User: The target, a barstar family protein from Quatrionicoccus australiensis, is: MPQHAPKKSLASGLFHFLPVDRPGIEKIARQHGSRLLAVDLGHAGSRELVLHTLGQALAFPDWYGANFDALHDCLADEEWRGKCGSIVLISGLTTLRKTDPDAYTTLLEVLSSAAHIADAKHPLWLLLDAPAPGASPLPVA
The starting nanobody is: EVQLVESGGGLVQAGESLRLSCAASGSISGFFATGWYRQPPGKQREGVAAIYRNGETSYAESVKGRFAISKANAKNTVYLQMNSLRPEDTAVYYCKVRNRYSLYWGQGTQVTVSS

The two are predicted to dock like this:
């Protein structure tokens, strides 16, 4: 793709990325003014710990109720996503998949649904460091 | 499309109570989350209270113990009981509902608390 392609080529969504993609993701965040957040879930083996870790790492407001519907609410909140949207790098989901596969499935459904709700003015890019159901390959190399 | 109609706002003195109502119109068959948000004059909109499918509630720290959210499932109506109101609670209050793929906002109702 030419470097002059429109900046709207990455729609909101749930994707997976490779380590080689990380510098490009950081560059895109700077160019668009998007907030770039990272969360490591490698130590989170339960739904309760995943929800708590996400709330802290993503700086959710004090009204966050730490359940999957509340997680969806906060990600769907355009005020939280910010003026130019948010990019969230999520790592370490293998732990949850192994120890609580039902919570893993529910988490992926919530992430996908929240990204679907995100509008073009406040986009949400949820990027997993590994393939997962519902997470397409990141379309930029 | 779901339309949300808030009611119950107004001008009150500090220490008084108000009860806000949010009635959903249309054919929405269920809510994953319902809640109240407010926008104080000149400030960013902020969450106040939420109630979820499992009946759990959550509150902003600034309103905890003074406000109570509740839901009348048969009427697709959510309420916000606001007690011990303070001037800092002055804002436009918005109802929000969300299902899996859609999010709807009401038009807002003004609450003004004078000292």
């Amino acid at each position: 793709m030419p470097q002059h392609a429109p900046k709207k080529s990455l729609a909101s969504g749930l994707f997976h990325f490779l380590p080689v993609d990380r510098p490009g993701i950081e560059k895109i965040a700077r160019q668009h003014g998007s907030r770039l957040l990272a969360v490591d879930l490698g130590h989170a083996g339960s739904r309760e710990l995943v929800l708590h870790t996400l709330g802290q790492a993503l700086a959710f407001p004090d009204w966050y109720g730490a359940n999957f519907d509340a997680l969806h609410d906060c990600l769907a909140d355009e005020e939280w996503r910010g003026k130019c949207g948010s990019i969230v790098l999520i790592s370490g989901l293998t732990t949850l998949r192994k120890t609580d596969p039902d919570a893993y499935t529910t988490l992926l459904e919530v992430l996908s649904s929240a990204a679907h709700i995100a509008d073009a003015k406040h986009p949400l890019w949820l990027l997993l460091d590994a393939p997962a159901p519902g997470a397409s390959p990141l379309p930029v190399a | 499309e779901v339309q949300l109609v808030e009611s119950g706002g107004g001008l009150v003195q500090a220490g008084e109570s108000l009860r806000l109502s949010c009635a959903a119109s249309g054919s929405i068959s269920g809510f994953f989350a319902t809640g109240w948000y407010r926008q104080p004059p000149g400030k960013q909109r902020e969450g106040v209270a939420a109630i979820y499918r499992n009946g759990e509630t959550s509150y902003a720290e600034s309103v905890k113990g003074r406000f109570a959210i509740s839901k009348a499932n048969a009427k697709n109506t959510v309420y916000l009981q606001m007690n011990s109101l303070r001037p800092e609670d002055t804002a436009v209050y918005y109802c929000k509902v969300r299902n899996r793929y859609s999010l709807y906002w009401g038009q807002g109702t003004q609450v003004t608390v004078s000292s």
Where do they meet?

Expert: Every structure and binding outcome here comes from prediction, not measurement. Numbering is sequential along each chain, not by an antibody scheme.

The target offers an acidic helical surface. Binder R53 in CDR2 forms a salt bridge with target D69, while K96 and R98 in CDR3 pair with target D73. CDR2 also meets the target loop containing W63 and N67, CDR3 rests against target H116 and I117, and the framework contacts target D62, W63 and D77 to E79.

User: The first step is Y52E with L103V. Binder Y52 lies against target D69 and A70, and binder L103 against target I117. What happens?

Expert: Computed binding goes down sharply, so the starting design stays. No reliable pose emerges. Glutamate may be repelled by the acidic surface, but its effect cannot be separated from that of the shorter valine.

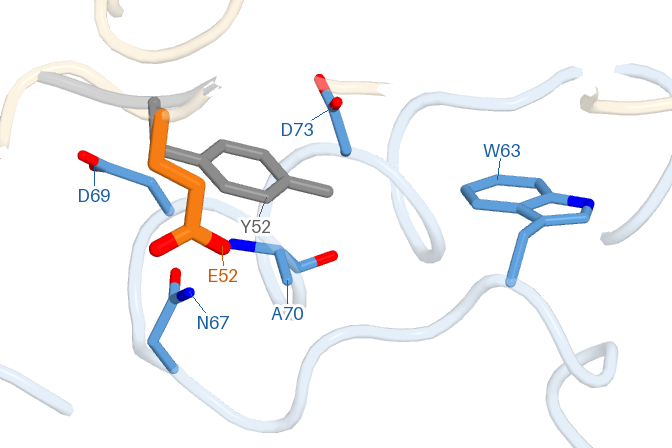
Y52E laid onto the earlier pose, with the old side chain gray, the new one orange, and target residues, including D69, A70 and D73, blue. Each close-up shows one of several predicted models, with close polar atoms joined by dashes; the text goes by what most predictions agree on, which may be fewer bonds.

User: What about G55D and Y59S in CDR2? G55 has no stable target contact, and Y59 only grazes target D62 and W63.

Expert: Predicted binding is stronger, and both mutations carry forward. D55 also lacks a stable partner and S59 grazes the same residues, so the contacts do not explain the gain.

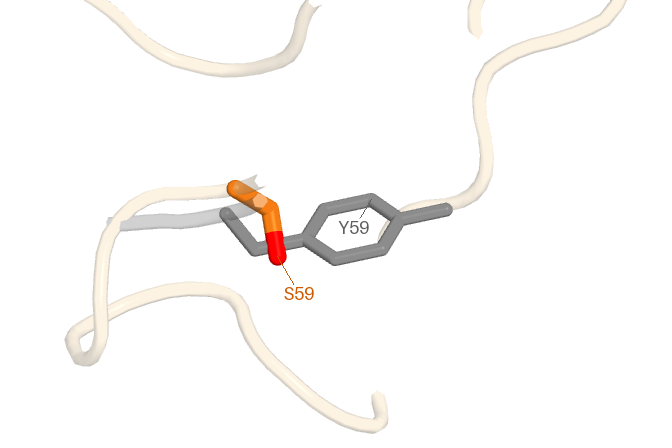
Y59S, with no target residue near enough to draw.

User: Next come R53L and S58G. Binder R53 pairs with target D69, and binder S58 hydrogen-bonds to the backbone of target W63.

Expert: The pair is computed to be highly unfavorable and is dropped. The pose is uncertain, but leucine has no charge and glycine no hydroxyl, so two polar anchors are probably lost.

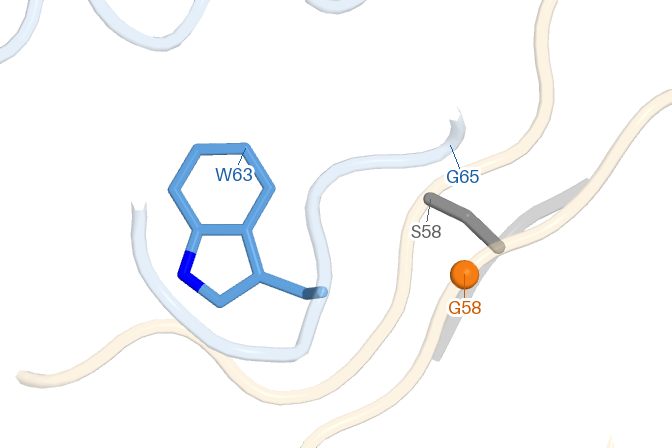
S58G beside target W63 and G65.

User: How do E56T and L103M fare? Binder E56 hydrogen-bonds to target N67, and binder L103 rests on target I117.

Expert: Predicted binding is weaker than for the best design so far. T56 only brushes target N67, and M103 has no lasting contact. Binder Y101 also leaves target S113. New packing by binder F32, R98 and R100, on target H72, D73 and S113 respectively, apparently fails to compensate.

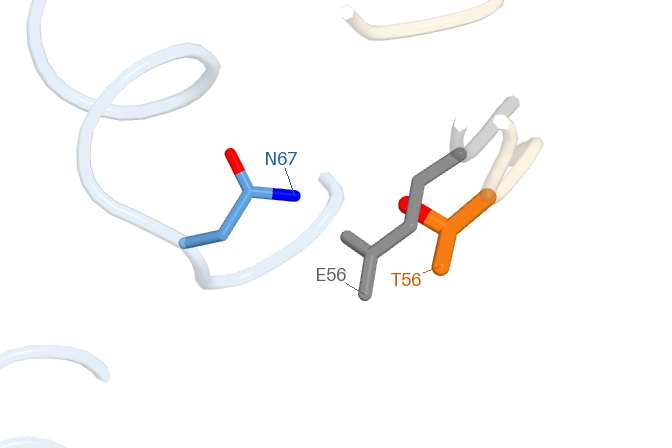
E56T beside target N67.

User: And T34M with R100I? T34 in CDR1 has no steady partner, while R100 in CDR3 skims target H72, E109, S113 and I117.

Expert: Computed binding goes up, making this the best design so far. M34 has no steady partner either, and I100 skims target H72, S113 and I117. Binder F32 now settles against target D69, H72 and D73, while binder Q44 and R98 lose hydrogen bonds. The benefit may come indirectly from loop rearrangement, and neither mutation can take sole credit.

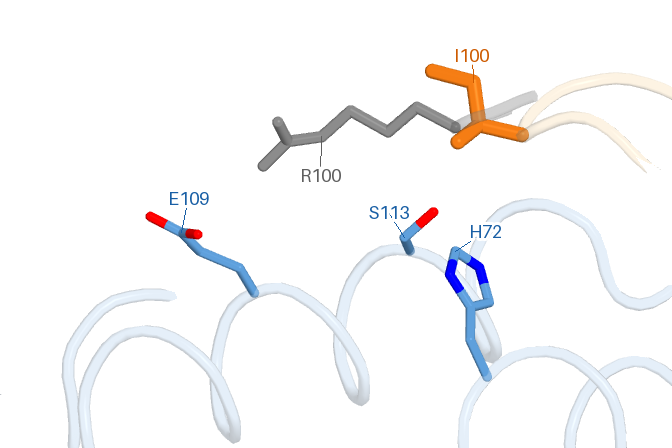
R100I near target H72, E109 and S113.

User: Now Y52F and S59T. Binder Y52 currently covers target N67, D69 and A70, and binder S59 lightly touches target D62 and W63.

Expert: Predicted binding is much weaker, so neither is kept. There is no dependable pose to inspect. The tyrosine hydroxyl may matter on this polar surface, or the branched threonine may disturb CDR2.

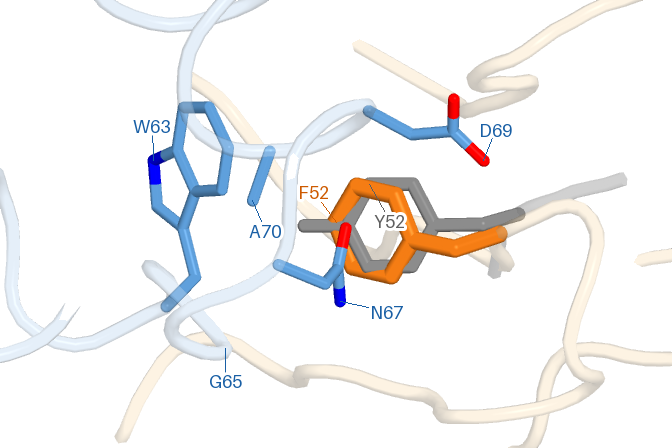
Y52F with target N67, D69 and A70.

User: What of A33S with I100R, which restores the arginine? A33 in CDR1 sits against target D73, and binder I100 grazes target H72, S113 and I117.

Expert: This step is computed to be favorable, and both mutations are kept. S33 hydrogen-bonds to target D73, and R100 makes a backbone hydrogen bond to target H72. Binder Q44 and R45 gain polar contacts with target E79 and E78, though binder F32 loses its packing. A small hydroxyl plausibly suits the neighboring carboxylate, but the returning arginine may contribute too.

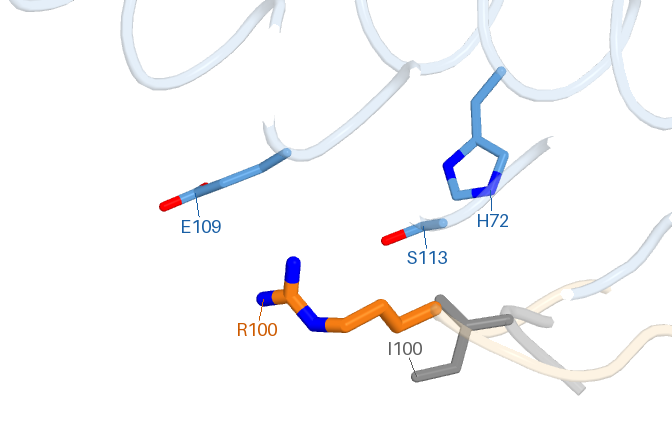
I100R near target H72, E109 and S113.

User: R53S and E56P replace the binder residues that pair with target D69 and hydrogen-bond to target N67. What follows?

Expert: Computed binding goes down, and the pair is set aside. Neither new residue holds a target contact. Binder Y52 also loses target N67, and binder R100 its bond to target H72. Serine is probably too short to replace arginine, and proline has no polar side chain to offer.

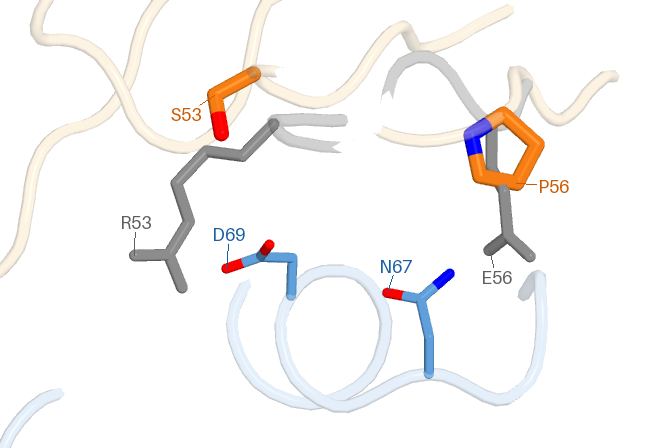
R53S and E56P with target N67 and D69.

User: Take Y52S with S102K. Binder Y52 spans target N67, D69 and A70, and S102 in CDR3 hardly reaches target I117.

Expert: There is a large fall in computed binding, so the best design so far stands. S52 retains only target D69, while K102 stays as peripheral as the serine it replaces. Losing the ring's broad contact is a likely cause.

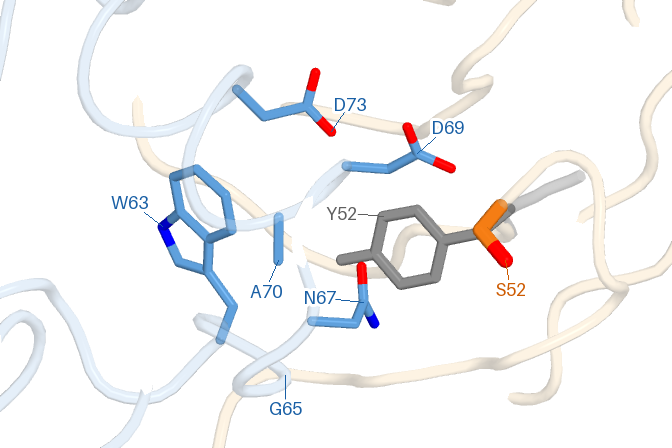
Y52S with target N67, D69 and A70.

User: What about E56Y and S58V? The old side chains hydrogen-bond to target N67 and the backbone of target W63, respectively.

Expert: Together they are computed to be strongly unfavorable and are discarded. Y56 merely brushes target G65 and N67, and V58 target W63 and G65. Both hydrogen bonds disappear, as does binder Y52's contact with target N67. This target loop seems to need well-placed polar groups more than bulk.

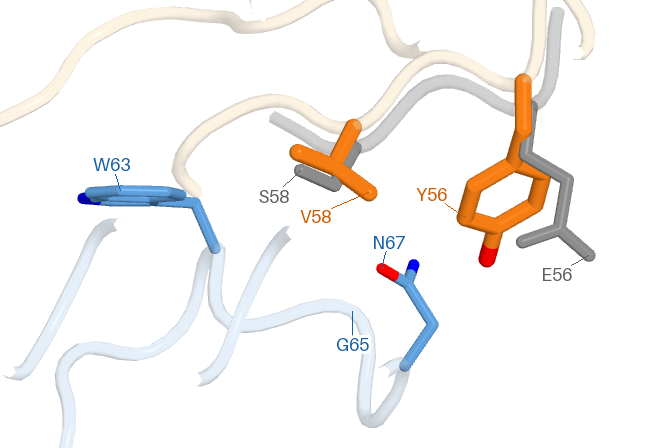
S58V and E56Y beside target W63, G65 and N67.

User: Y52F returns, now with R98N. Binder Y52 lies on target N67, D69 and A70. Binder R98 forms salt bridges with target D69 and D73, hydrogen-bonds to H72 and the D69 backbone, and leans on H72 and I117.

Expert: Predicted binding is far weaker, and neither carries forward. F52 keeps the ring's contacts. N98 hydrogen-bonds to target H72 and D73 but forms no salt bridges. Binder F32 and L103 gain packing, while Q44 and R100 lose bonds. Losing arginine's charge and reach is a plausible cause, although the missing tyrosine hydroxyl may also count.

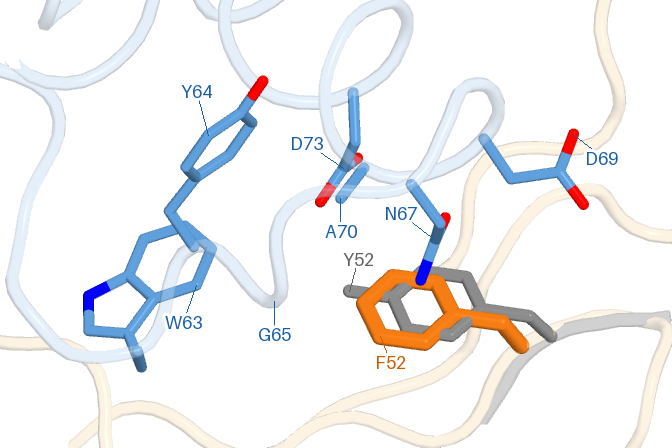
Y52F among target N67, D69, A70 and D73.

User: And S33G with Y52L? Binder S33 hydrogen-bonds to target D73, and binder Y52 has the same contacts as before.

Expert: Computed binding drops steeply, leaving the best design so far unchanged. No trustworthy pose is available. Glycine cannot supply the side-chain hydrogen bond, and leucine may fit poorly where a flat ring lies.

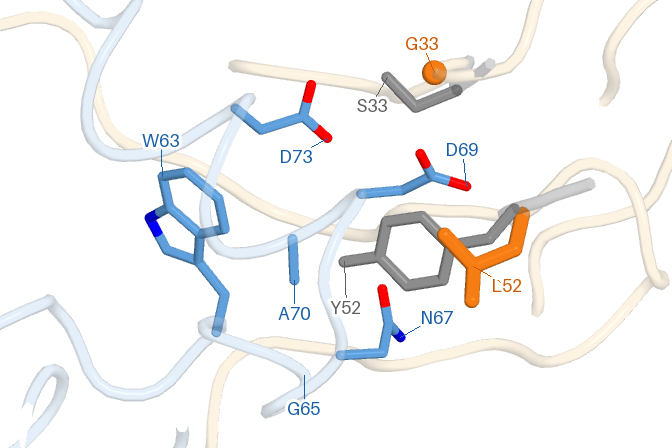
Y52L and S33G laid onto the earlier pose, near target N67, D69, A70 and D73.

User: Y52R with R98T changes both the ring over target N67, D69 and A70 and the arginine bridging target D69 and D73. How does that go?

Expert: Predicted binding is weaker, so the pair is not adopted. R52 forms a salt bridge with target D73, hydrogen-bonds to the backbone of target Y64, and rests on target D69 and A70. T98 makes only glancing contacts, binder K96 loses its salt bridge, and binder R100's backbone bond moves from target H72 to S113. The new arginine may partly replace the lost charge, which could explain the milder loss than in the preceding Y52 steps.

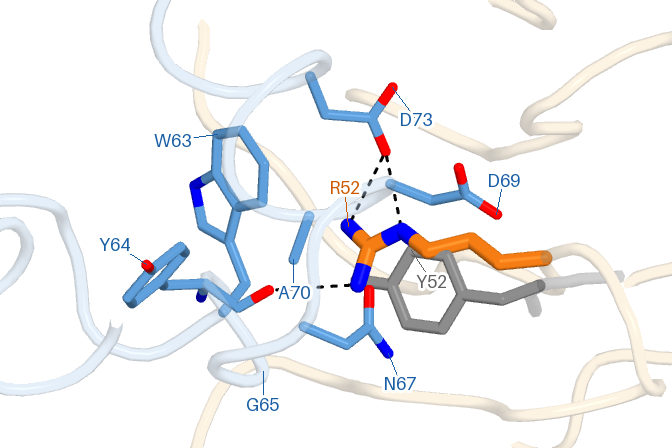
Y52R with target Y64, D69, A70 and D73.

User: What happens with R98N and N99S in CDR3? R98 engages target D69, H72, D73 and I117, whereas N99 just skims H72 and I117.

Expert: The combination is computed to be very unfavorable and is dropped. N98 keeps only a hydrogen bond to target H72, and S99 has no stable contact. Among other shifts, binder F32 and Y52 gain packing, while framework contacts with target E78 and E79 thin out. Since Y52 is intact here, this strengthens the case for R98 without isolating it.

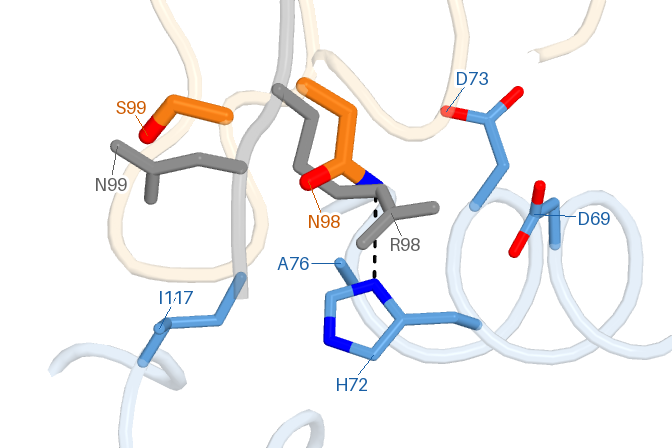
R98N and N99S with target D69, H72, D73 and I117.

User: Consider R53P and R100L. Binder R53 pairs with target D69, and binder R100 has its backbone bond to target H72.

Expert: Computed binding goes down a long way, and both arginines stay. P53 scarcely reaches target D69, L100 lies against target S113 without the H72 bond, and binder Y52 loses target N67. The missing salt bridge probably matters, and proline may also distort CDR2.

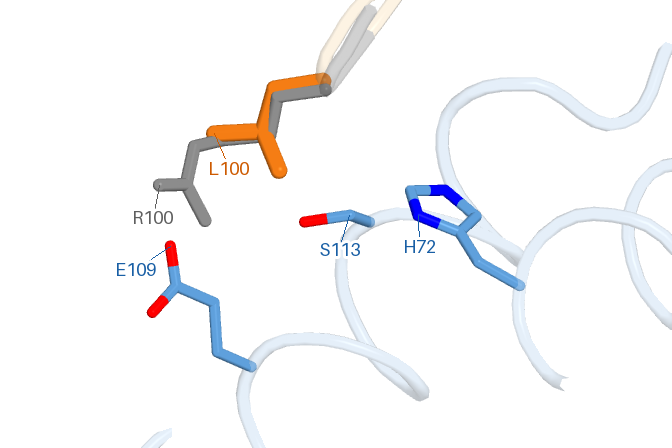
R100L near target H72, E109 and S113.

User: And Y52K with N99L? Binder Y52 covers target N67, D69 and A70, and binder N99 grazes target H72 and I117.

Expert: Predicted binding is much weaker, so neither is retained. The pose is too uncertain for contacts to explain the loss. Positive charge alone may be no substitute for the ring, though N99L could share the blame.

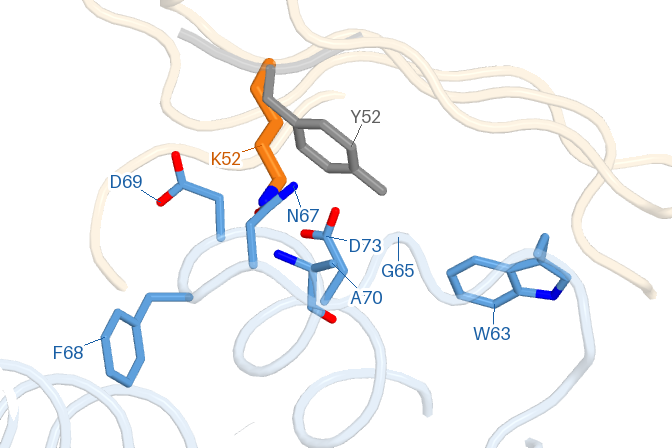
Y52K laid onto the earlier pose, near target N67, D69, A70 and D73.

User: Which design is best overall?

Expert: The one carrying A33S, T34M, G55D and Y59S, with R100 restored: EVQLVESGGGLVQAGESLRLSCAASGSISGFFSMGWYRQPPGKQREGVAAIYRNDETSSAESVKGRFAISKANAKNTVYLQMNSLRPEDTAVYYCKVRNRYSLYWGQGTQVTVSS
Its predicted binding is much stronger than the starting design's, and its interface is modelled with confidence. Of the changed residues, only S33 makes a steady target contact.

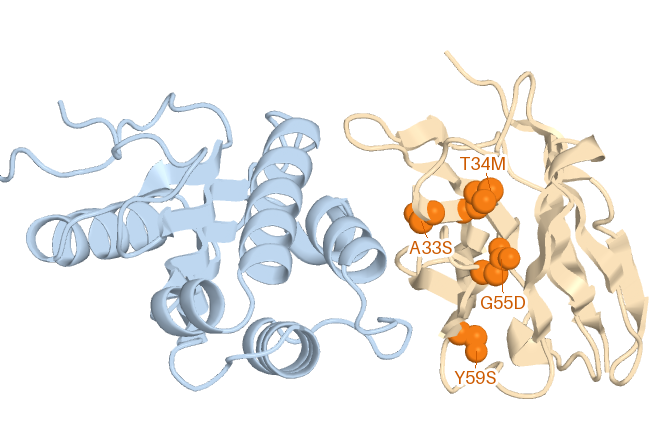
The final complex, with the target pale blue, the binder pale orange, and side chains that differ from the start as orange spheres.

User: What does this target want from a binder?

Expert: The predictions favor long, positive side chains at binder 53, 96 and 98, facing target D69 and D73, with a small hydroxyl at binder 33 also reaching D73. They favor tyrosine at binder 52 across target N67, D69 and A70, and hydrogen bonding from binder E56 and S58 to target N67 and the W63 backbone. Around these, binder Y101 and L103 cover the target helix from S113 to I117, while framework Y37, E61, Q44 and R45 meet target W63, D62, E79 and E78.

Avoid removing the charge at binder 53 or 98, giving up the hydrogen bonds at 56 and 58, or replacing Y52, even with phenylalanine. Every step that does so lowers computed binding, although the mutations always come in pairs, so each position's own share remains an inference.